An arginine sat among the acidic residues of one helix at this site on bacterial thymidylate synthase, near a hydrophobic patch and a strand with backbone available for hydrogen bonding. The binder was an antibody Fv, numbered here sequentially along each chain. Every structure and binding effect below was computed, and none was measured at the bench.

Target: MRATADPQVMIRNVGQESVILDLKTERYLGLNEVGTRMWTAIVGAPSIQSAYDALVAEYEVDPKRLREDMEDLLRRLVEERLIALDPVSERVGNQSA

Starting Fv: VH: EVQLVESGGGLVQPGRSLRLSCAASGFTLSRYDMHWVRQAPGKGLEWVSGIRSISGTTDYADSVKGRFTISRDNAKNSLYLQMNSLRAEDTALYYCAKNMSPYVISDTRLDYWGQGTLVTVSS VL: DIQMTQSPSSLSASVGDRVTITCRASQSISSYLNWFQHKPGKAPKLLIYGASTLQSGVPSRFSGSGSGTDFTLTISSLQPEDFATYYCQQSNSYTPLTFGQGTKLEIK

Co-folded model of the target and the binder:
Amino acid sequence: MRATADPQVMIRNVGQESVILDLKTERYLGLNEVGTRMWTAIVGAPSIQSAYDALVAEYEVDPKRLREDMEDLLRRLVEERLIALDPVSERVGNQSA
Amino acid sequence: EVQLVESGGGLVQPGRSLRLSCAASGFTLSRYDMHWVRQAPGKGLEWVSGIRSISGTTDYADSVKGRFTISRDNAKNSLYLQMNSLRAEDTALYYCAKNMSPYVISDTRLDYWGQGTLVTVSS
Amino acid sequence: DIQMTQSPSSLSASVGDRVTITCRASQSISSYLNWFQHKPGKAPKLLIYGASTLQSGVPSRFSGSGSGTDFTLTISSLQPEDFATYYCQQSNSYTPLTFGQGTKLEIK
Repeated sequence: MRATADPQVMIRNVGQESVILDLKTERYLGLNEVGTRMWTAIVGAPSIQSAYDALVAEYEVDPKRLREDMEDLLRRLVEERLIALDPVSERVGNQSA
Repeated sequence: EVQLVESGGGLVQPGRSLRLSCAASGFTLSRYDMHWVRQAPGKGLEWVSGIRSISGTTDYADSVKGRFTISRDNAKNSLYLQMNSLRAEDTALYYCAKNMSPYVISDTRLDYWGQGTLVTVSS
Repeated sequence: DIQMTQSPSSLSASVGDRVTITCRASQSISSYLNWFQHKPGKAPKLLIYGASTLQSGVPSRFSGSGSGTDFTLTISSLQPEDFATYYCQQSNSYTPLTFGQGTKLEIK
């Protein structure tokens, strides 16, 4: 799975915190320092798994708790329509129909 | 089990000070935005103050700005409200409450509250 | 500041009744609205968040609807334990968070 930010979504940092704003709808989500770092990893990585791997290496935190927090944030970001989740190309052999 | 237990309320004269405490258990308080909300006798709920989990940024209702200070002690897993220059209109039952998300700081959802501690400001 | 106005201020009803409480925001708050139940001597209890999402452990007879400025809390079949004061609260603006004035639901 890969996360893609909506093209009309912008992020503005205020110190180590951030506000994610959908410019078309004016819906928004404020994130603290941890949330901001998770957002950056999620939208900057080629897959959700690689975003997770980078965060585990960076924070030296319980891997199970980090995964739970990241999955919860992902659900919230999709709910707010700030990201979309797309399959990574793991289906190469099955696309010929 | 998430619990919040307020203490430190009492009867005080106008102009005096009081410090409220809120002991948290079942979660790490420092991960969550925390709030104080009060209810004056016969009135509804009124937000008083909030503190952000990581930055420690504090915010206050206009009615208490400059008189009240929210703080926390992460080692004791506790939230505090220092109330100075108390007025009769500060008489209320004071609750502490927890925001649902440890990383979303907008769209506050107060999922757990304590039982409240009563503050009476009277001559 | 966003003002929240509840209607009615008080309501008498019988066990088994369908009850509807409304909440109006002074400006659009999208779906950033929560509902609380508050019984004397107890902590306030979150019932619904995001206008319509039922908090864990809340009976399914409670439901919420609305977006923008007009919101509704419904109890489909009133039970004895539902007599309480109900508050809406907007979460569109953090400073300040604002609550409706409350709706006291009493037994008829």

In the starting model, heavy-chain CDR-H3 lay along that strand, with Y103 and I105 pairing backbone to backbone with target N32 and G30. Heavy-chain D107 formed a salt bridge with the arginine, target R76, while the light chain met target R27 and Y28. Each step was made on the baseline, meaning the best design up to that point.

With heavy-chain M100D and V104I, the first step, the binder was expected to bind more tightly. Both sat in CDR-H3. M100 had made no steady contact, whereas D100 formed a salt bridge with target R76. I104 kept valine's packing against target L29 and R76 and also reached L73. Elsewhere, heavy-chain R109 paired with target E80, and light-chain Y32 settled against target R27. Charge pairing and fuller hydrophobic packing were both plausible contributors, and both edits entered the baseline.

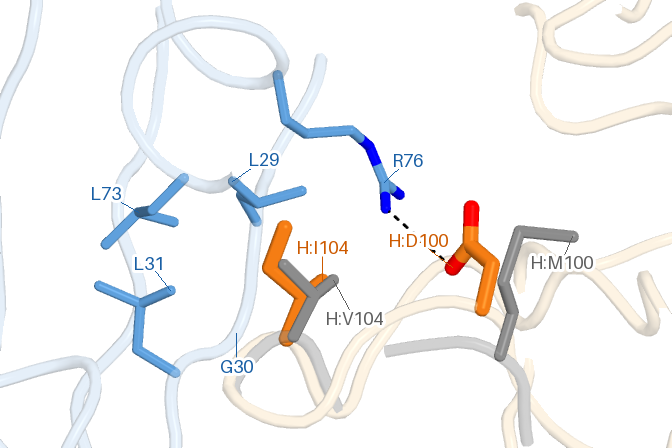
Heavy-chain M100D and V104I near target L29, L73 and R76, with old side chains gray, new ones orange and target residues blue. These views use one predicted model apiece and draw its polar contacts as dashes; the discussion ignores those that don't recur across predictions.

Heavy-chain I105V with light-chain Y32T was a probable impairment to binding. In CDR-H3, valine held the backbone bond to target G30 but no longer reached E17. In CDR-L1, threonine lost tyrosine's packing against target R27 and Y28 and its hydrogen bond to the Y28 backbone. Either shorter side chain could have caused the loss, and the baseline stood.

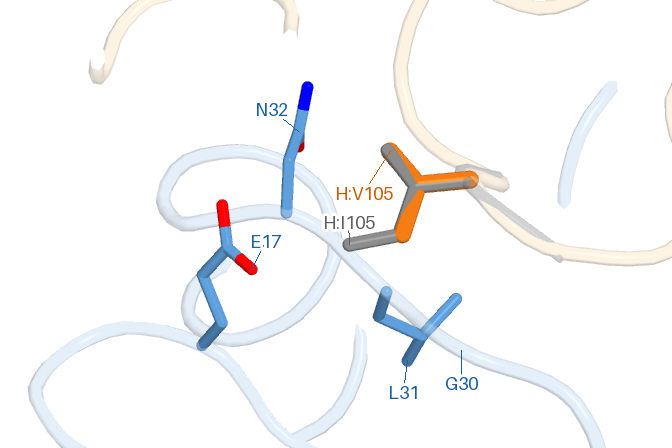
Heavy-chain I105V beside target E17, G30, L31 and N32.

The variant with heavy-chain R109S and light-chain S30R was predicted to be far less able to bind, and was dropped. It could not be placed reliably, so its contacts were unknown. R109, in CDR-H3, had rested against target R76 and paired with E80, a salt bridge serine could not make. S30, in CDR-L1, had grazed target R27, so an arginine there might have met repulsion.

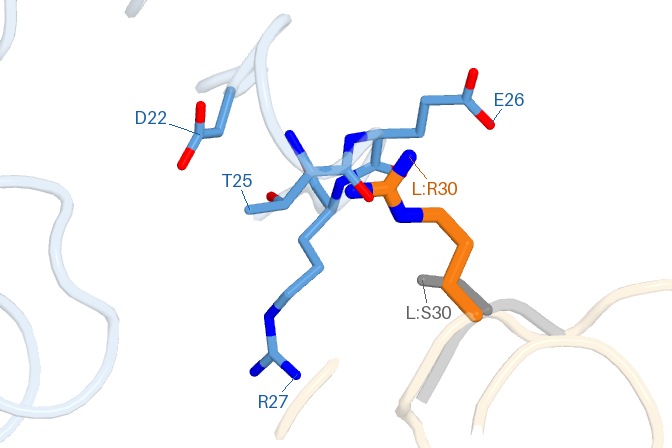
Light-chain S30R laid onto the earlier pose, near target T25, E26 and R27.

Incorporating heavy-chain Y103R and I104V sharply reduced predicted affinity, and neither was kept. No dependable complex emerged. Y103 had packed against target V34, G35, M38 and D69 and hydrogen-bonded to D69. Despite that nearby acid, a flexible, charged arginine was probably a poor substitute for a ring in a partly hydrophobic pocket, though I104 was shortened at the same time.

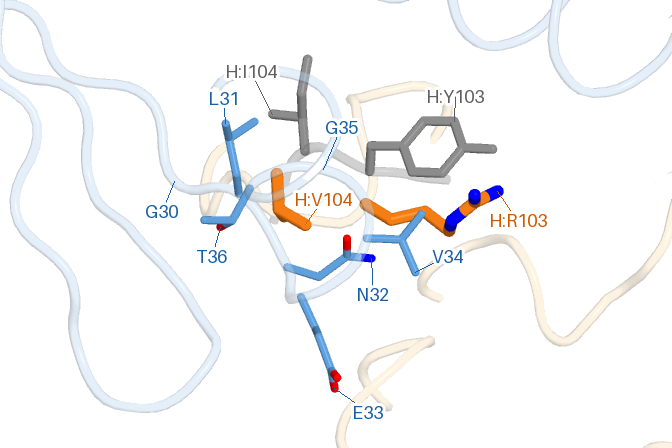
Heavy-chain Y103R and I104V laid onto the earlier pose, along target G30 to T36.

With heavy-chain I104V and light-chain Y32R, the binder was expected to bind about as tightly, so the baseline stayed. Valine gave up target L73, and heavy-chain S106 stopped packing against target Y28. The new arginine lost tyrosine's contact with target R27, but still packed against and hydrogen-bonded to Y28, and added a salt bridge to E80. Gains and losses may have cancelled. This also suggested that Y103R had been the larger problem in the previous step.

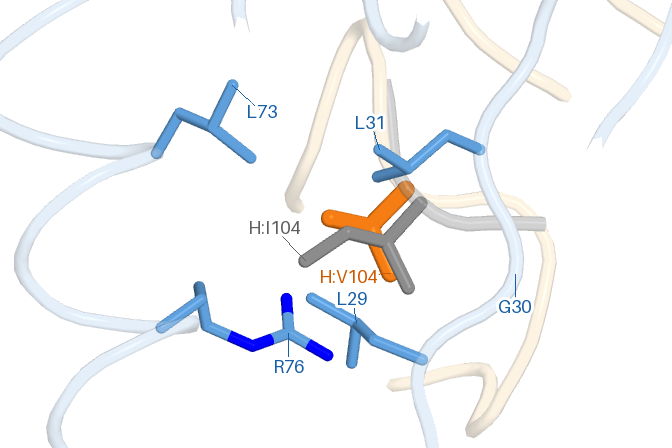
Heavy-chain I104V among target L29, L73 and R76.

Heavy-chain I54L with R109F was a probable impairment, and a large one. The model gave no trustworthy placement, and both edits were discarded. I54, in CDR-H2, had lain against target N32 and V34, where leucine's different branching might have fitted less well. Phenylalanine could not replace the salt bridge from R109 to target E80. Replacing R109 had now accompanied two large losses, though neither isolated it.

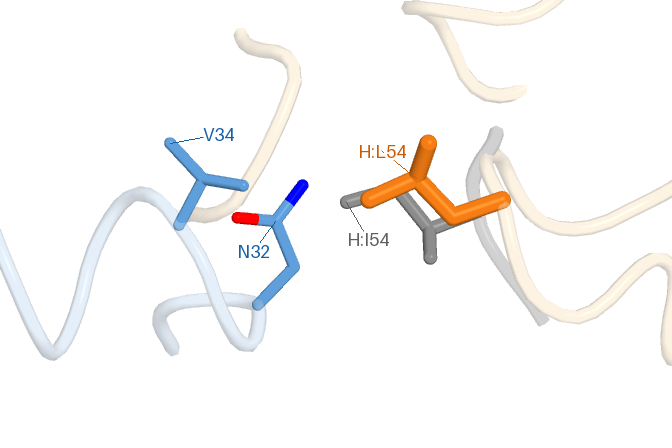
Heavy-chain I54L laid onto the earlier pose, next to target N32 and V34.

Heavy-chain S106K with light-chain S30V was predicted to leave the Fv much less able to bind, and was set aside. Its position on the target was uncertain. In the baseline, S106 of CDR-H3 had tucked against target Y28 and hydrogen-bonded to the G30 backbone, a close fit that a long lysine might have disrupted. S30 had only brushed target R27, making the lysine the likelier cause.

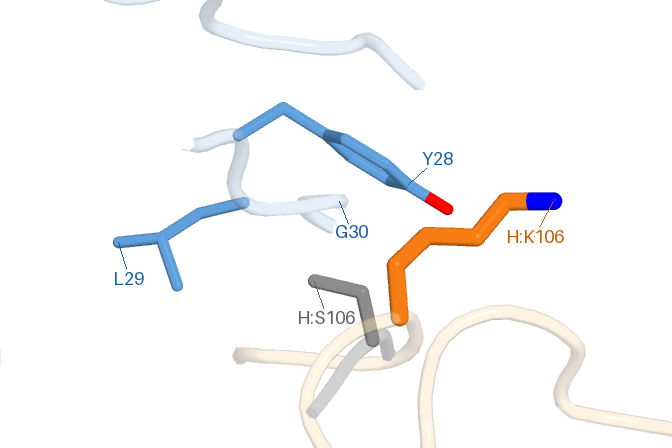
Heavy-chain S106K beside target Y28, L29 and G30.

Incorporating light-chain Y32V and S91Q greatly reduced computed affinity, leaving the baseline unchanged. Y32 had covered target R27 and Y28, and S91, in CDR-L3, had lightly touched Y28. Neither replacement made a steady contact, and heavy-chain R109 lost its salt bridge to target E80. As with threonine earlier, a short branched residue seemed unable to span the gap that tyrosine had filled.

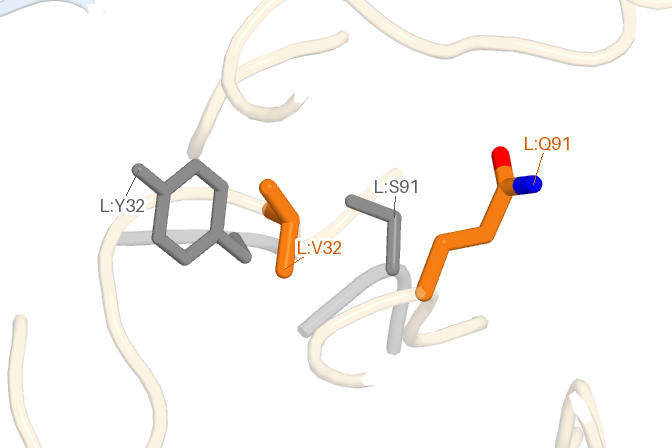
Light-chain Y32V and S91Q, with the old binder laid onto the new pose and no target residue close enough to draw.

For heavy-chain Y103K and I104V, the predicted consequence for complex formation was a large loss. No reliable binding arrangement was found, and the pair was rejected. Like arginine, lysine put a positive charge where a ring had lain against target V34, G35 and M38. Since I104V had been tolerated in another pairing, losing the ring was again the better explanation.

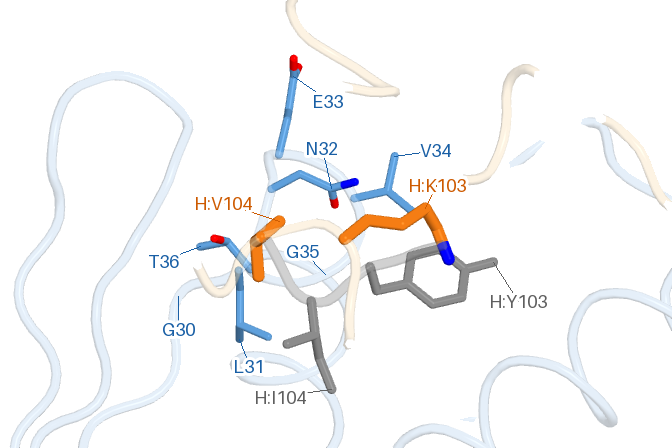
Heavy-chain Y103K and I104V laid onto the earlier pose, along target G30 to T36.

With heavy-chain S53A and Y103F, binding was expected to be about as tight, and neither edit was carried forward. In CDR-H2, alanine lost only a glancing contact with target N32. Phenylalanine gave up the hydrogen bond to target D69, but kept the backbone bond to N32 and the ring's packing, and also touched L73. The ring therefore appeared to matter more than its hydroxyl.

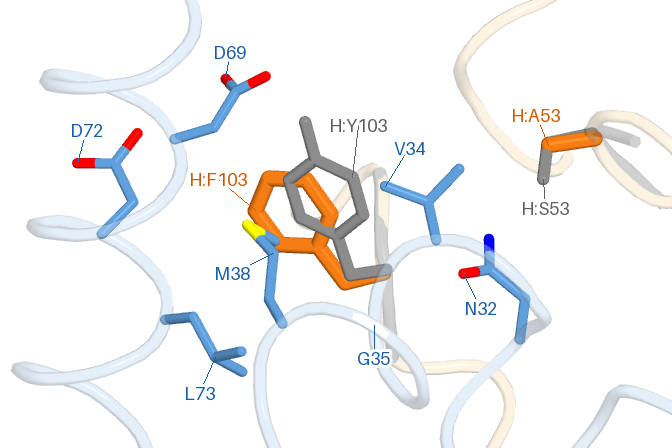
Heavy-chain S53A and Y103F with target N32, M38, D69 and L73.

Heavy-chain I105V with R109G amounted to a probable severe impairment, and the baseline held. The complex could not be modelled with confidence. Valine had previously fallen short of target E17, while glycine removed the side chain that met target R76 and E80 and may also have loosened CDR-H3. Their shares of the loss could not be separated.

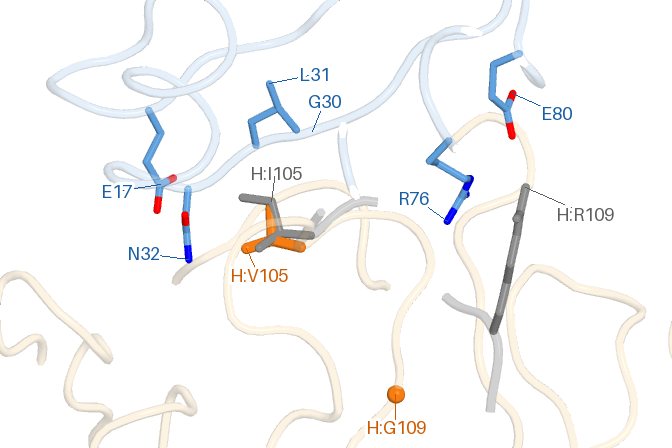
Heavy-chain I105V and R109G with target E17, G30, R76 and E80.

The variant with heavy-chain D107P and light-chain S30E was predicted to be better able to bind, and became the baseline. D107 had paired with target R76 but sat close to the like-charged E80. Proline packed against target Y28 instead, perhaps easing repulsion and stiffening CDR-H3 while heavy-chain D100 still served target R76. Heavy-chain S106 now bonded to target G30 backbone to backbone, and heavy-chain R31 packed against target R65. There were apparent costs: heavy-chain R109 lost its bridge to target E80, and light-chain Y32 left target R27. Light-chain E30 lay near the acidic target E26, which did not explain a gain.

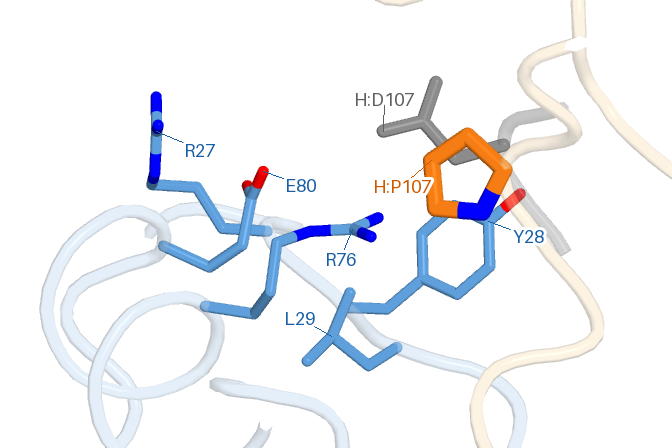
Heavy-chain D107P near target Y28, L29, R76 and E80.

Incorporating heavy-chain I54F and light-chain Y32R reduced predicted affinity, and neither was retained. I54 had packed along target N32, E33 and V34, whereas the bulkier phenylalanine only skimmed N32. Arginine still lay against target Y28 but lost the bond to its backbone, and this time made no salt bridge to E80. Heavy-chain S106 and P107 also came away from target Y28. The compensation arginine had seemed to offer earlier was missing here.

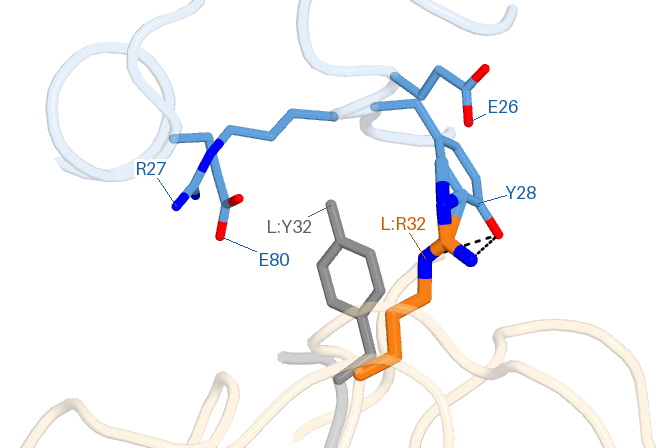
Light-chain Y32R near target E26, R27, Y28 and E80.

For light-chain E30S and S31R, the modelled effect on complex formation was a gain, and both joined the baseline. Restoring serine removed an acid from beside target E26. S31 had scarcely reached target R27, whereas arginine packed against it despite their shared charge and formed a salt bridge with E80. Light-chain Y32 also gained a hydrogen bond to target E80, and heavy-chain P107 reached target L29. Better charge matching across CDR-L1 was a reasonable explanation, with the credit belonging to the pair.

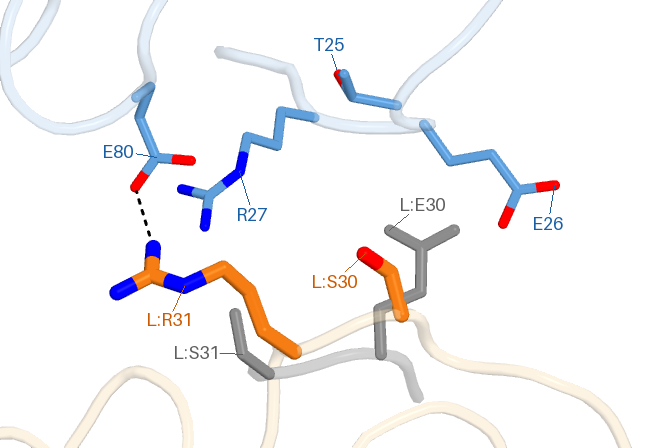
Light-chain E30S and S31R beside target T25, E26, R27 and E80.

With heavy-chain I105L and light-chain S91W, the binder was expected to bind far less tightly, so the baseline stayed. Leucine preserved isoleucine's contacts, but tryptophan traded serine's backbone hydrogen bond with target Y28 for a marginal touch. Light-chain Y32 also lost its bond to that residue's backbone, and heavy-chain I54 slipped off target N32. This suggested that extra bulk in CDR-L3 had disturbed the fit, although leucine could not be cleared.

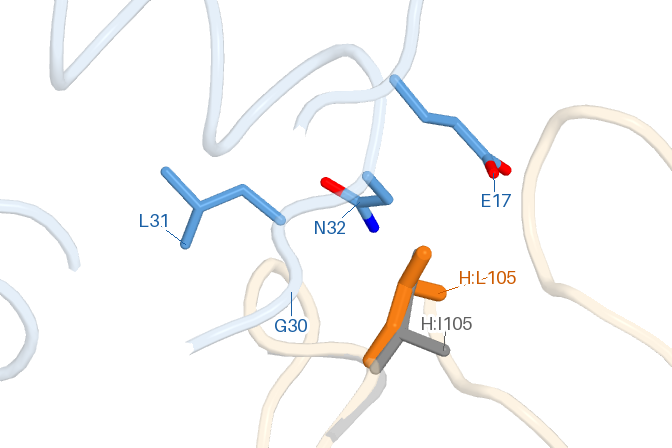
Heavy-chain I105L against target E17, G30, L31 and N32.

Heavy-chain D100M with Y103S was a probable major impairment and was not adopted. The variant had no credible placement on the target. Methionine removed the charge that had paired with target R76. Serine removed the ring that by then lay against target M38, D69, D72 and L73, with its hydroxyl bonded to D72. Both losses could have contributed.

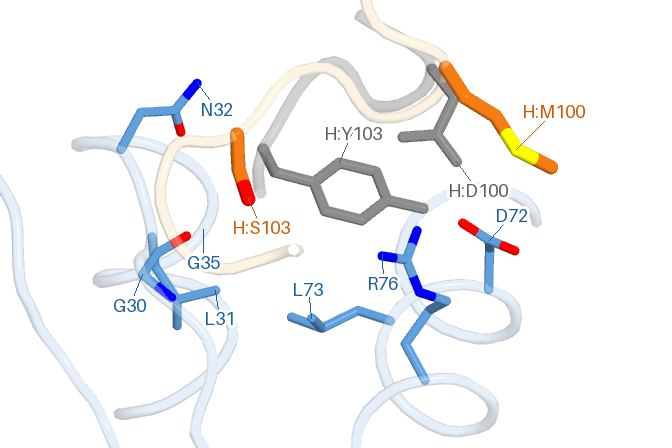
Heavy-chain D100M and Y103S laid onto the earlier pose, near target N32, D72, L73 and R76.

The best design overall came from the fourteenth step and carried heavy-chain M100D, V104I and D107P plus light-chain S31R. It was predicted to bind far better than the starting Fv, with a confidently modelled interface.

Final Fv: VH: EVQLVESGGGLVQPGRSLRLSCAASGFTLSRYDMHWVRQAPGKGLEWVSGIRSISGTTDYADSVKGRFTISRDNAKNSLYLQMNSLRAEDTALYYCAKNDSPYIISPTRLDYWGQGTLVTVSS VL: DIQMTQSPSSLSASVGDRVTITCRASQSISRYLNWFQHKPGKAPKLLIYGASTLQSGVPSRFSGSGSGTDFTLTISSLQPEDFATYYCQQSNSYTPLTFGQGTKLEIK

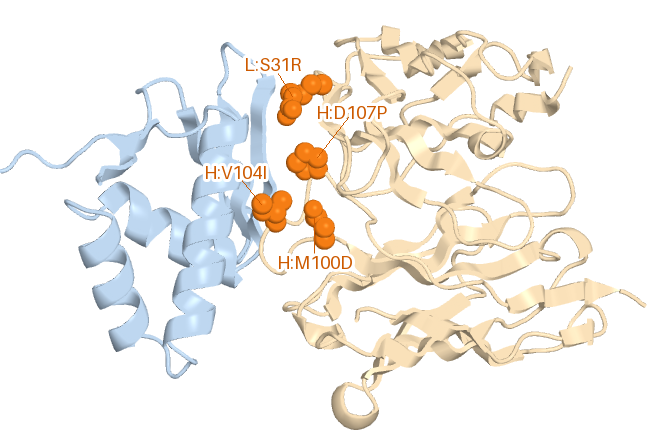
The whole final complex, with the target pale blue, the binder pale orange and side chains that differ from the start as orange spheres.

The predictions favored a heavy-chain CDR-H3 paired with the backbone of target G30 and N32. Its preferred side chains were an aromatic ring at 103, isoleucines at 104 and 105, a small serine at 106 and proline at 107, with an acid at 100 facing target R76. Around that loop, heavy-chain I54 covered target N32 to V34, and heavy-chain R31 and R52, never edited, paired with target D69 and E17. On the light chain, the models favored arginine at 31 for target E80, with tyrosine at 32 and serine at 91 for target Y28.

They disfavored basic or small residues at heavy-chain 103, replacing heavy-chain I54, I105 or R109, short side chains at light-chain 32, and bulk at heavy-chain 106 or light-chain 91. Because every step changed two residues, these preferences remained inferences, strongest where different pairings pointed the same way.